# Shaping a minibinder against a Eubacteriales methyltransferase domain

The starting design is an 84-residue minibinder directed at a methyltransferase type 11 domain-containing protein from Eubacteriales. Nothing here has been measured: all structures and effects on binding are a model's predictions.

Target sequence: MMLYHVPDIDKALVETHRVLKKGGRFYCATLGENGIGSYIRNALGLPKENLCKFTLQNGAEYLKKLFNTVEKKIYDDALAVTDINDLIAYIHTLPWAEKLRSIPEKEMIDVLEERRENGVIFIPKEYGMFSSRIKK

Starting binder sequence: QRFAFFIFVSPPPNPSSYNYIIVALAVNDDDLDDDDEEEIYSLLMKPKPILSETMSEDAIEEAAEVAEDIADEYESTFFMKFFQ

Predicted starting complex, target first:
């Protein structure tokens, strides 16, 4: 069975609920709202944007409509950037990178380098997992 | 013991919006214990590339390949994935 593009998270969860049996469990991993992209935007003086519709901050509200015993586990991880060119290359892969064309690359490097401490730019990731059981 | 497995991938609806990748596993098994749940946690969290803020076609394809490997390891009878 395949799910196509779903702009409505509730529809995706209803399909999950439909295929699970009584006693079934649902595990999902997702991103938090305060991860790498949020860090970079903050460093560059850009507004914080909600990049994900279903996040570690709001996911339980979606899940509790169809599932019980919703638990969250956070995975504590980070980037330790030593070569600034690796970070710049990563930034160019981001879906909002086109918004950065008005910022000279040297200016971006200078701003990000101000965050370097003890040879690294430390950028926290934020991701984790929800664990839940079906309400059937 | 039967597992159902699927992945949500929500591609961007337009240039001013961003997608997210949800990697998920649905399990029809009443007998899971703490060791089973720790193994599931490791499988879903271990492949860090599929929890990426980049939404390139390569990243989506890589996430799908990891999801297929997970489905094969658990002998899953279901596989779901979103496409745009």
């Amino acid at each position: 069975m395949m799910l196509y593009h779903v702009p409505d998270i509730d529809k995706a969860l209803v399909e999950t609920h439909r295929v699970l049996k009584k006693g079934g469990r649902f595990y999902c991993a997702t991103l938090g709202e305060n991860g790498i992209g949020s860090y970079i935007r903050n460093a560059l003086g850009l507004p914080k944007e909600n990049l994900c519709k279903f996040t570690l901050q709001n996911g339980a509200e979606y899940l509790k409509k169809l599932f019980n015993t919703v638990e969250k586990k956070i995975y504590d991880d980070a980037l330790a950037v030593t070569d600034i060119n690796d970070l710049i290359a990563y930034i160019h892969t981001l879906p909002w990178a086109e918004k950065l064309r008005s910022i000279p690359e040297k200016e971006m490097i200078d701003v990000l380098e101000e965050r370097r401490e003890n040879g690294v730019i430390f950028i926290p990731k934020e991701y984790g997992m929800f664990s839940s059981r079906i309400k059937k | 013991q039967r597992f159902a497995f699927f992945i949500f991938v929500s591609p961007p609806p337009n240039p001013s919006s961003y997608n997210y990748i949800i990697v998920a596993l649905a399990v029809n098994d009443d007998d899971l214990d703490d060791d089973d749940e720790e193994e599931i946690y490791s499988l879903l969290m271990k492949p860090k590339p599929i929890l990426s803020e980049t939404m390139s076609e390569d990243a989506i394809e890589e996430a799908a390949e990891v999801a297929e490997d997970i489905a094969d390891e658990y002998e899953s009878t279901f596989f779901m994935k979103f496409f745009q």

The binder's second strand pairs with a target strand, with binder V23, L25 and V27 forming backbone hydrogen bonds to target A29, Y27 and R25. Alongside it, the binder's first helix lies across target Y27, Y75, Y127 and M129, and binder E37 forms a salt bridge with target R25. The binder's third strand runs beside the target's N-terminal segment.

Each mutant is made from, and compared with, the best design so far, called the parent sequence.

## Mutant 1: Y20E and Y41F

The prediction for Y20E with Y41F is that binding goes up. In a binder loop, E20 keeps the tyrosine's contact with target C52 and adds a hydrogen bond to target T30 through the backbone. On the first helix, F41 meets the same target residues as Y41 did (K73, Y75 and M129), which suggests that the hydroxyl is dispensable.

The credit cannot be divided between the replacements. Both enter the parent sequence.

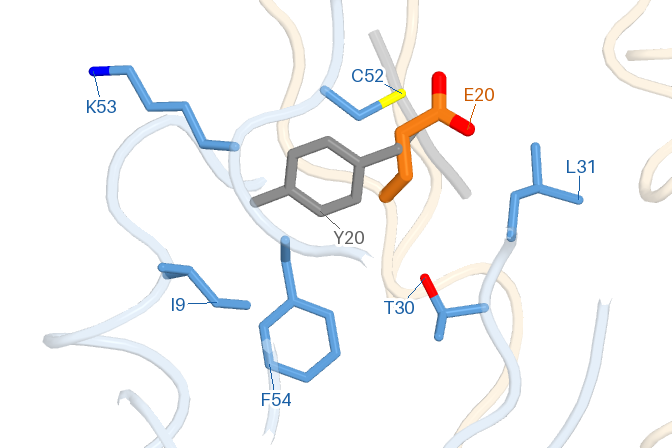
Y20E is shown with the old side chain in gray, the new one in orange, and target residues, including T30, C52, K53 and F54, in blue. Dashes in these pictures mark polar contacts in a single prediction; the text follows the consensus of the predictions, so the two can differ.

## Mutant 2: K48L

The binder is changed by K48L, and the predicted result is enhanced binding. In the parent sequence, this lysine on the first helix only grazes target Y127. Leucine settles against target A29, T30, L31 and Y127. The binder repositions, and its I21 gains a backbone hydrogen bond to target T30.

This largely nonpolar patch probably suits leucine because covering it does not require burying a charge. K48L is carried forward.

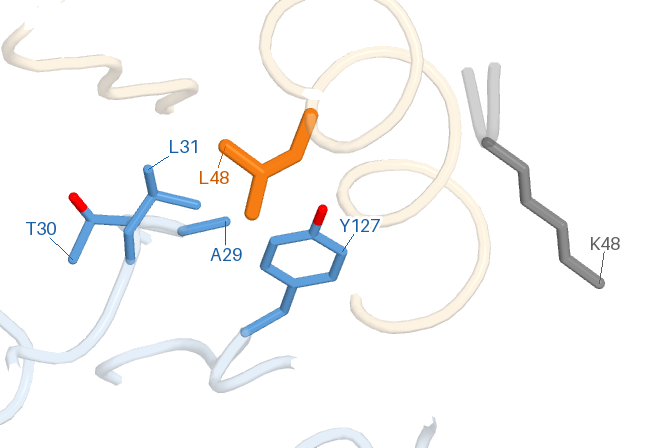
K48L is shown with target A29, T30, L31 and Y127, with the old binder superimposed on the new pose.

## Mutant 3: I40L

I40L is expected to weaken binding. Either side chain reaches from the first helix to target Y27, but in the mutant, nearby binder L44 loses contact with target A29 and M129. Isoleucine and leucine are the same size and branch at different carbons, so the change of shape may disturb how the helix is seated. The parent sequence keeps I40.

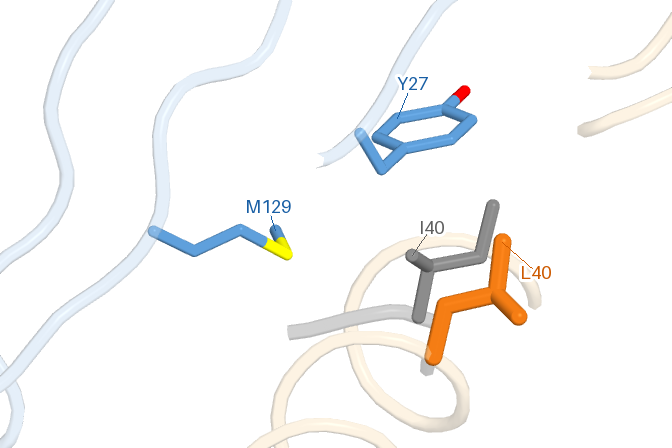
I40L is shown beside target Y27 and M129.

## Mutant 4: N28M and F41I

In the model, N28M with F41I seems to diminish affinity sharply. The complex can no longer be placed reliably, so the new contacts are unknown.

In the parent sequence, binder N28 follows the second strand, touches target L20 and K21, and hydrogen-bonds to the K21 backbone. A methionine side chain cannot supply that bond. Isoleucine, meanwhile, lacks the broad ring that binder F41 lays against target K73, Y75 and M129. Either loss could be responsible, and both replacements are discarded.

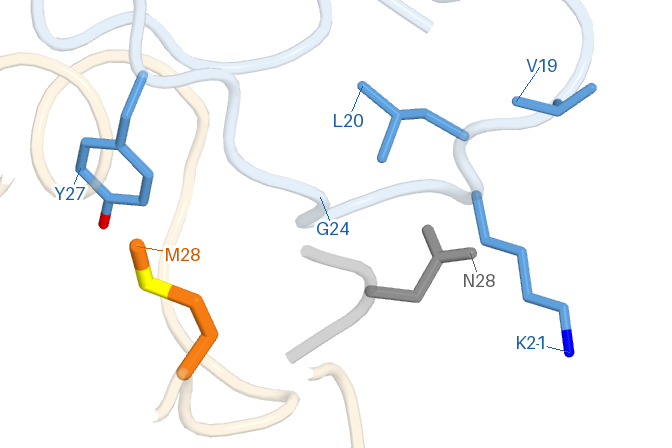
N28M is shown near target V19, L20 and K21, with the mutant superimposed on the earlier design's pose.

## Mutant 5: L32W and L48H

When the L32W and L48H mutant is compared with the parent sequence, its predicted binding is worse. In a binder loop, W32 stays against target R25 and Y27, exchanging a backbone hydrogen bond with R25 for a hydrogen bond to Y27. H48 makes no lasting contact with the target, whereas leucine covered target A29, T30, L31 and Y127. The binder also moves.

Histidine, like lysine, may be too polar for that patch, although the tryptophan could share the blame. Neither is kept.

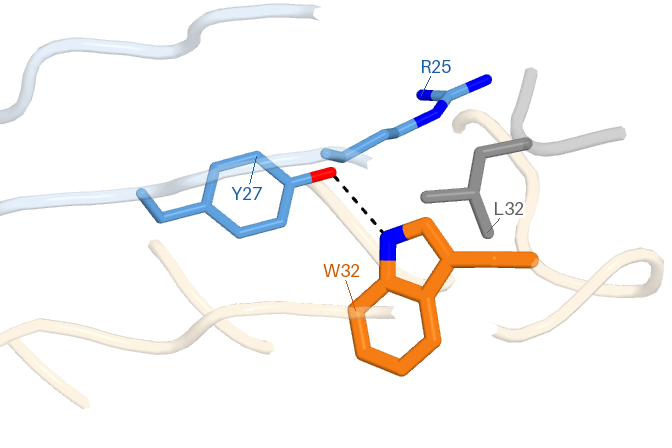
L32W is shown with target R25 and Y27.

## Mutant 6: D30E

For D30E, the forecast is that binding stays about level. The longer acid keeps this binder loop in touch with target G23, and a backbone hydrogen bond to target R25 appears. An added bond evidently need not bring a predicted gain. The parent sequence is unchanged.

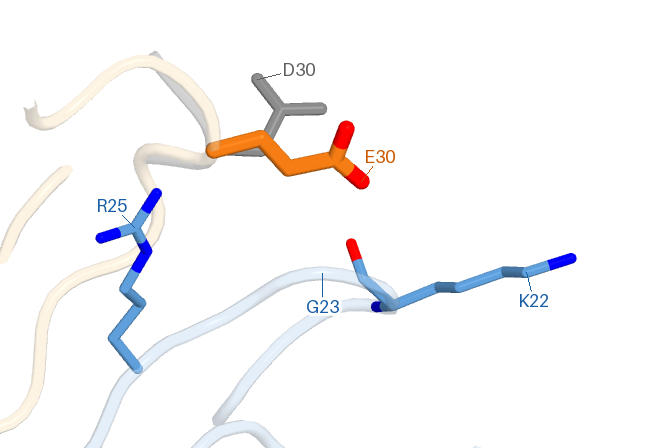
D30E is shown near target K22, G23 and R25.

## Mutant 7: N14S and L32I

The replacements N14S and L32I have little net effect on computed binding. Binder loop position 14 has no persistent target contact with either side chain. I32 preserves the contact and backbone hydrogen bond with target R25 but no longer reaches target Y27, suggesting that the Y27 contact is not essential at this position. Neither replacement is adopted.

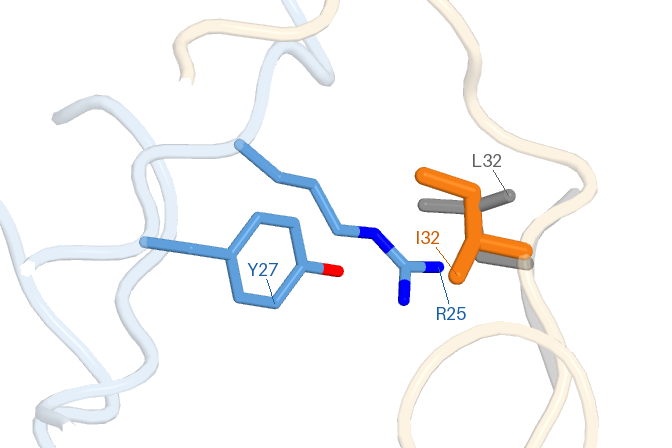
L32I is shown with target R25 and Y27.

## Mutant 8: V23Y and F41Y

V23Y with F41Y is expected to weaken binding. On the second strand, Y23 retains valine's backbone pairing with target A29 and gains no contact for its extra bulk. Y41 now rests against target Y27 and M129, giving up K73 and Y75.

Tyrosine at position 41 did reach those two residues in the starting design, so the hydroxyl alone may not explain the change. The larger residue at position 23 could also contribute. The parent sequence retains V23 and F41.

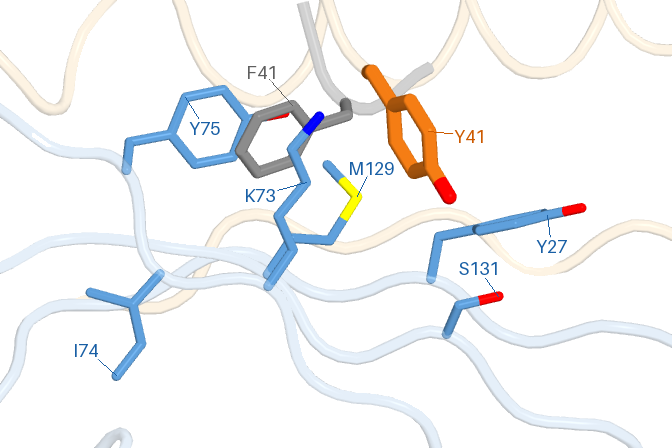
F41Y is shown among target Y27, K73, Y75 and M129.

## Mutant 9: E20T and I22E

E20T with I22E appears to lower the modelled affinity. Binder T20 still touches target C52 and hydrogen-bonds to the F54 backbone, and it bonds to target T30 while losing K53. On the second strand, E22 pairs with the backbone of target A29 but gives up isoleucine's contacts with target I9 and F54. The binder shifts position.

Trading a nonpolar contact for a charged group is a plausible cause, though the two replacements are not separated. Both are dropped.

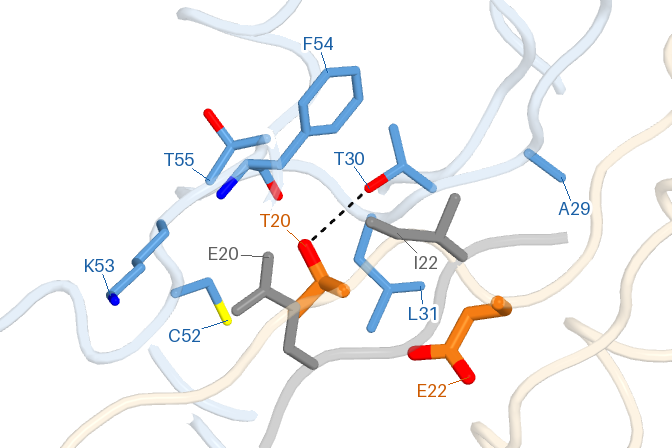
E20T and I22E are shown with target A29, T30, C52, K53 and F54.

## Mutant 10: D30T

Set against the parent sequence, the D30T mutant is predicted to bind about equally well. Threonine, like glutamate, keeps the contact with target G23 and adds a backbone hydrogen bond to target R25. This binder loop position therefore seems not to need a negative charge. D30 stays.

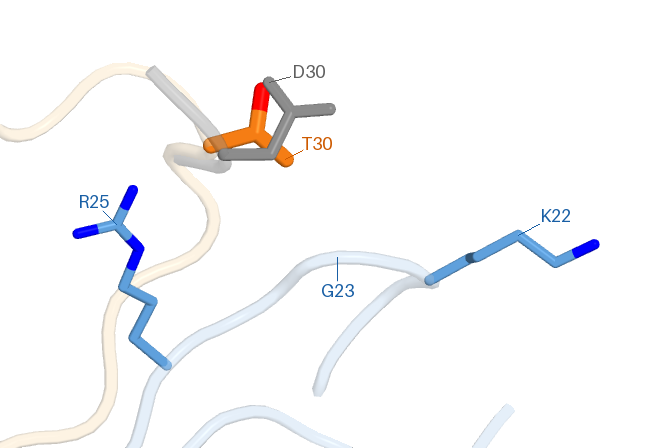
D30T is shown near target K22, G23 and R25.

## Mutant 11: N14K and F78L

The prediction for N14K with F78L is essentially unchanged binding. Binder loop position 14 again forms no stable contact with the target. On the third strand, L78 touches target M1 just as phenylalanine did, so an aromatic ring appears unnecessary there. The parent sequence stands.

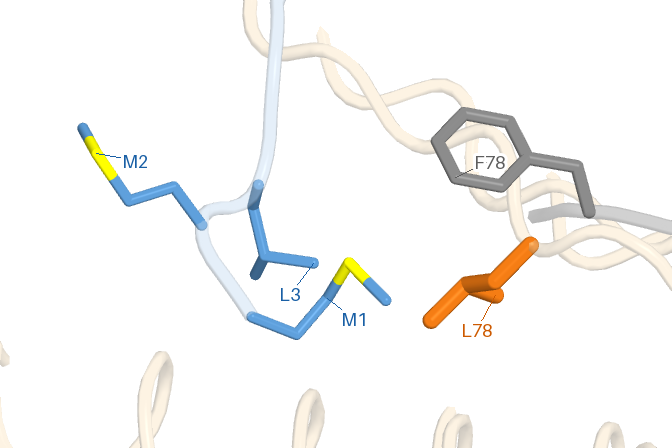
F78L is shown beside target M1, M2 and L3.

## Mutant 12: S52A

The binder is changed by S52A, with no appreciable effect on predicted binding. Serine on the first helix touches target L31 and hydrogen-bonds to target Y127. Alanine loses the bond but sits against both residues, and its nonpolar contact may make up the difference. The replacement is not adopted.

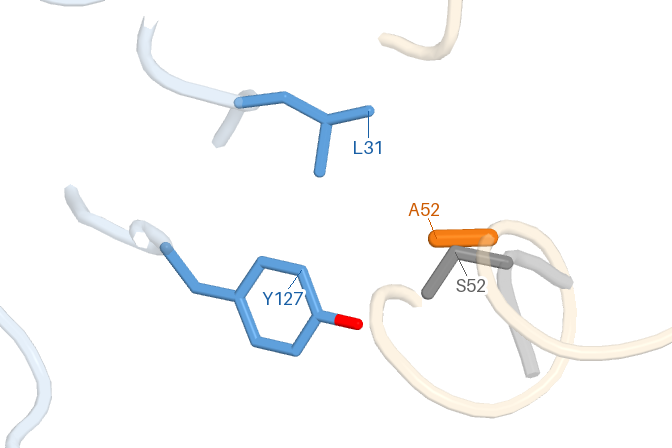
S52A is shown with target L31 and Y127.

## Mutant 13: L44W and K81I

L44W with K81I is expected to weaken binding severely, and the mutant yields no dependable arrangement of the complex. In the parent sequence, binder L44 fits against target Y27, A29 and M129, where tryptophan may simply be too large. Binder K81, on the third strand, touches target L3 and pairs with the backbone of target Y4.

Isoleucine can in principle keep that pairing, which makes crowding at position 44 the likelier cause, though it is unproven. Both replacements are rejected.

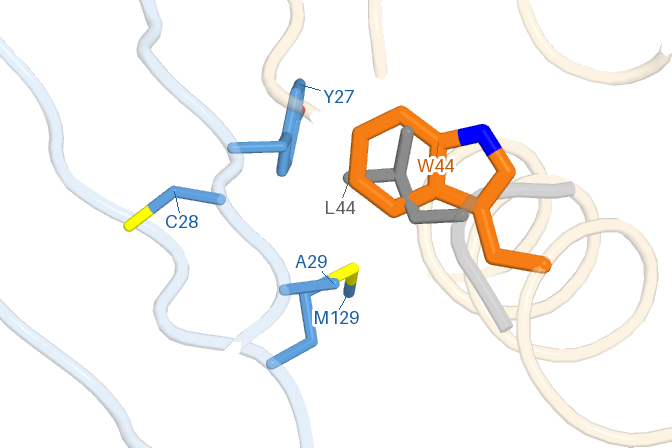
L44W is shown with target Y27, C28, A29 and M129.

## Mutant 14: I22V and A24I

I22V with A24I seems to reduce the predicted affinity. Both second-strand positions keep their partners: binder V22 meets target I9 and F54, and binder I24 meets target F26 and C28. However, the binder moves, and its S52 and E53 lose their hydrogen bonds to target Y127.

Less bulk at position 22 or more at position 24 may alter how the strand sits, with consequences for the helix. The parent sequence keeps I22 and A24.

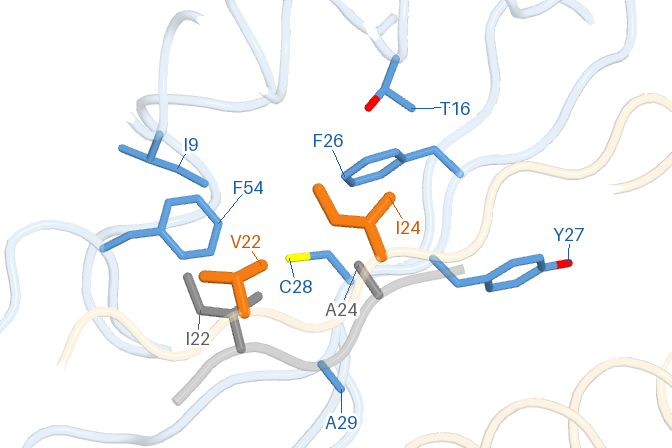
I22V and A24I are shown with target I9, F26, C28 and F54.

## Mutant 15: F5A and P49N

The F5A and P49N mutant is judged by the model to bind better than the parent sequence. Position 5, on the first strand, has no regular target contact before or after. On the first helix, N49 keeps proline's contact with target Y127 and adds hydrogen bonds to target D77 and Y127.

The amide suits these polar groups, and removing proline may also relieve strain in the helix. An indirect effect of F5A cannot be excluded. Both join the parent sequence.

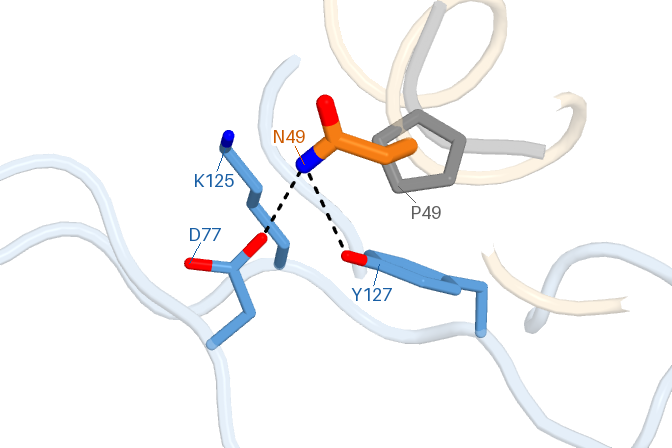
P49N is shown with target D77, K125 and Y127.

## Mutant 16: I21P and S52A

For I21P with S52A, the forecast is that binding goes up. Binder P21 keeps isoleucine's contact with target L31 and its backbone hydrogen bond to target T30. Binder A52 lies against target K125 and Y127, as serine does in the current parent sequence.

These unchanged contacts do not explain the gain. Proline may stiffen the loop leading into the second strand. S52A alone was neutral in mutant 12, which points toward I21P, but that comparison used an earlier parent sequence. Both are carried forward.

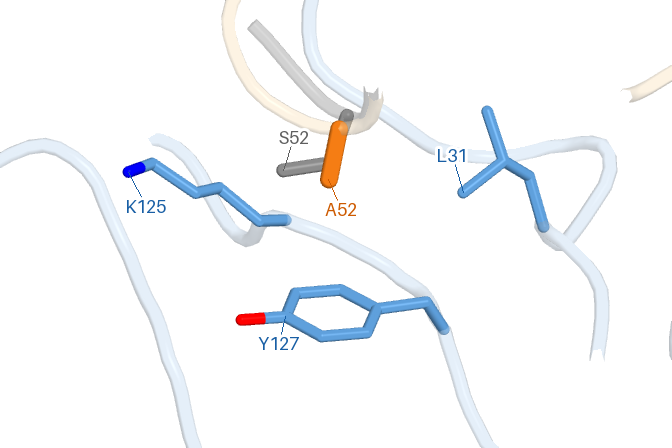
S52A is shown with target L31, K125 and Y127.

## Mutant 17: P15G and N19Y

The replacements P15G and N19Y leave computed binding much as it was. Binder loop position 15 makes no sustained target contact in either form. Binder N19 touches target K53 and hydrogen-bonds to its backbone, whereas Y19 only brushes target L51 and C52. Neighboring binder E20 picks up those interactions with K53, which may offset the loss. The parent sequence is retained.

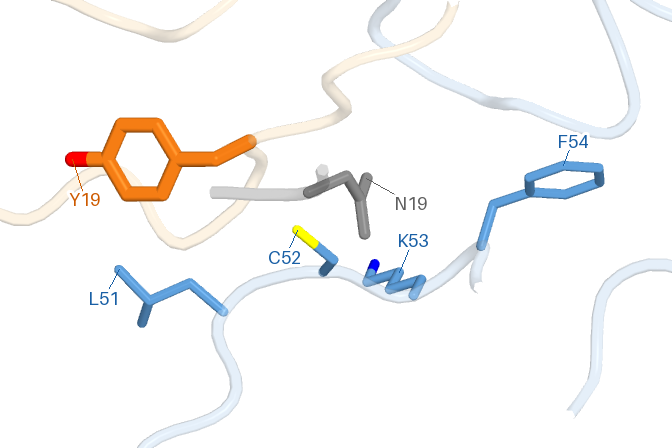
N19Y is shown with target L51, C52, K53 and F54.

## The resulting design

The best design is mutant 16, which carries F5A, Y20E, I21P, Y41F, K48L, P49N and S52A. Its interface is modelled with confidence, and its predicted binding is far better than that of the starting design.

Final binder sequence: QRFAAFIFVSPPPNPSSYNEPIVALAVNDDDLDDDDEEEIFSLLMKPLNILAETMSEDAIEEAAEVAEDIADEYESTFFMKFFQ

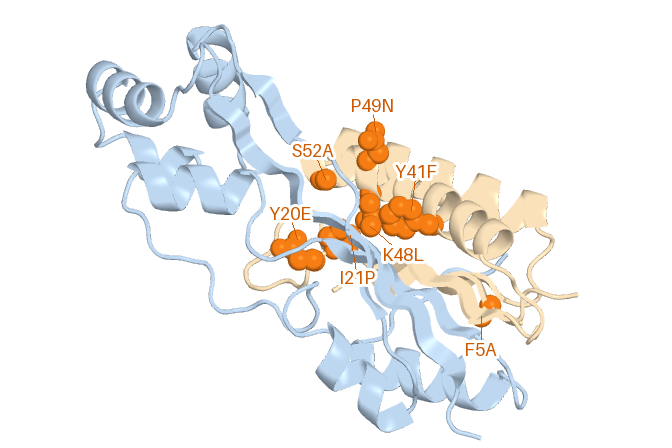
The whole final complex is shown with the target in pale blue, the binder in pale orange, and side chains that differ from the start as orange spheres.

## What this target wants from a binder

The predictions favor a binder strand that pairs with target R25, Y27 and A29, backed by a helix with a closely fitted nonpolar face. On that helix, the clearest evidence supports leucine at position 48, against target A29, T30 and Y127, and isoleucine rather than leucine at position 40, against target Y27. Paired replacements also support L44 and the aromatic F41, as well as nonpolar I22 and small A24 on the strand.

Around this core, the favored design places polar side chains where they find partners: binder N28 at the backbone of target K21, binder E37 at target R25, and binder N49 at target D77 and Y127. It also has E20 and P21 leading into the strand and a small residue at position 52. Binder positions 14, 30 and 78 appear tolerant of the replacements tried.

The predictions argue against lysine or histidine at binder position 48. More tentatively, because these changes came in pairs, they discourage a charge at position 22, extra bulk at 23, 24 or 44, and removal of the amide at 28 or the ring at 41.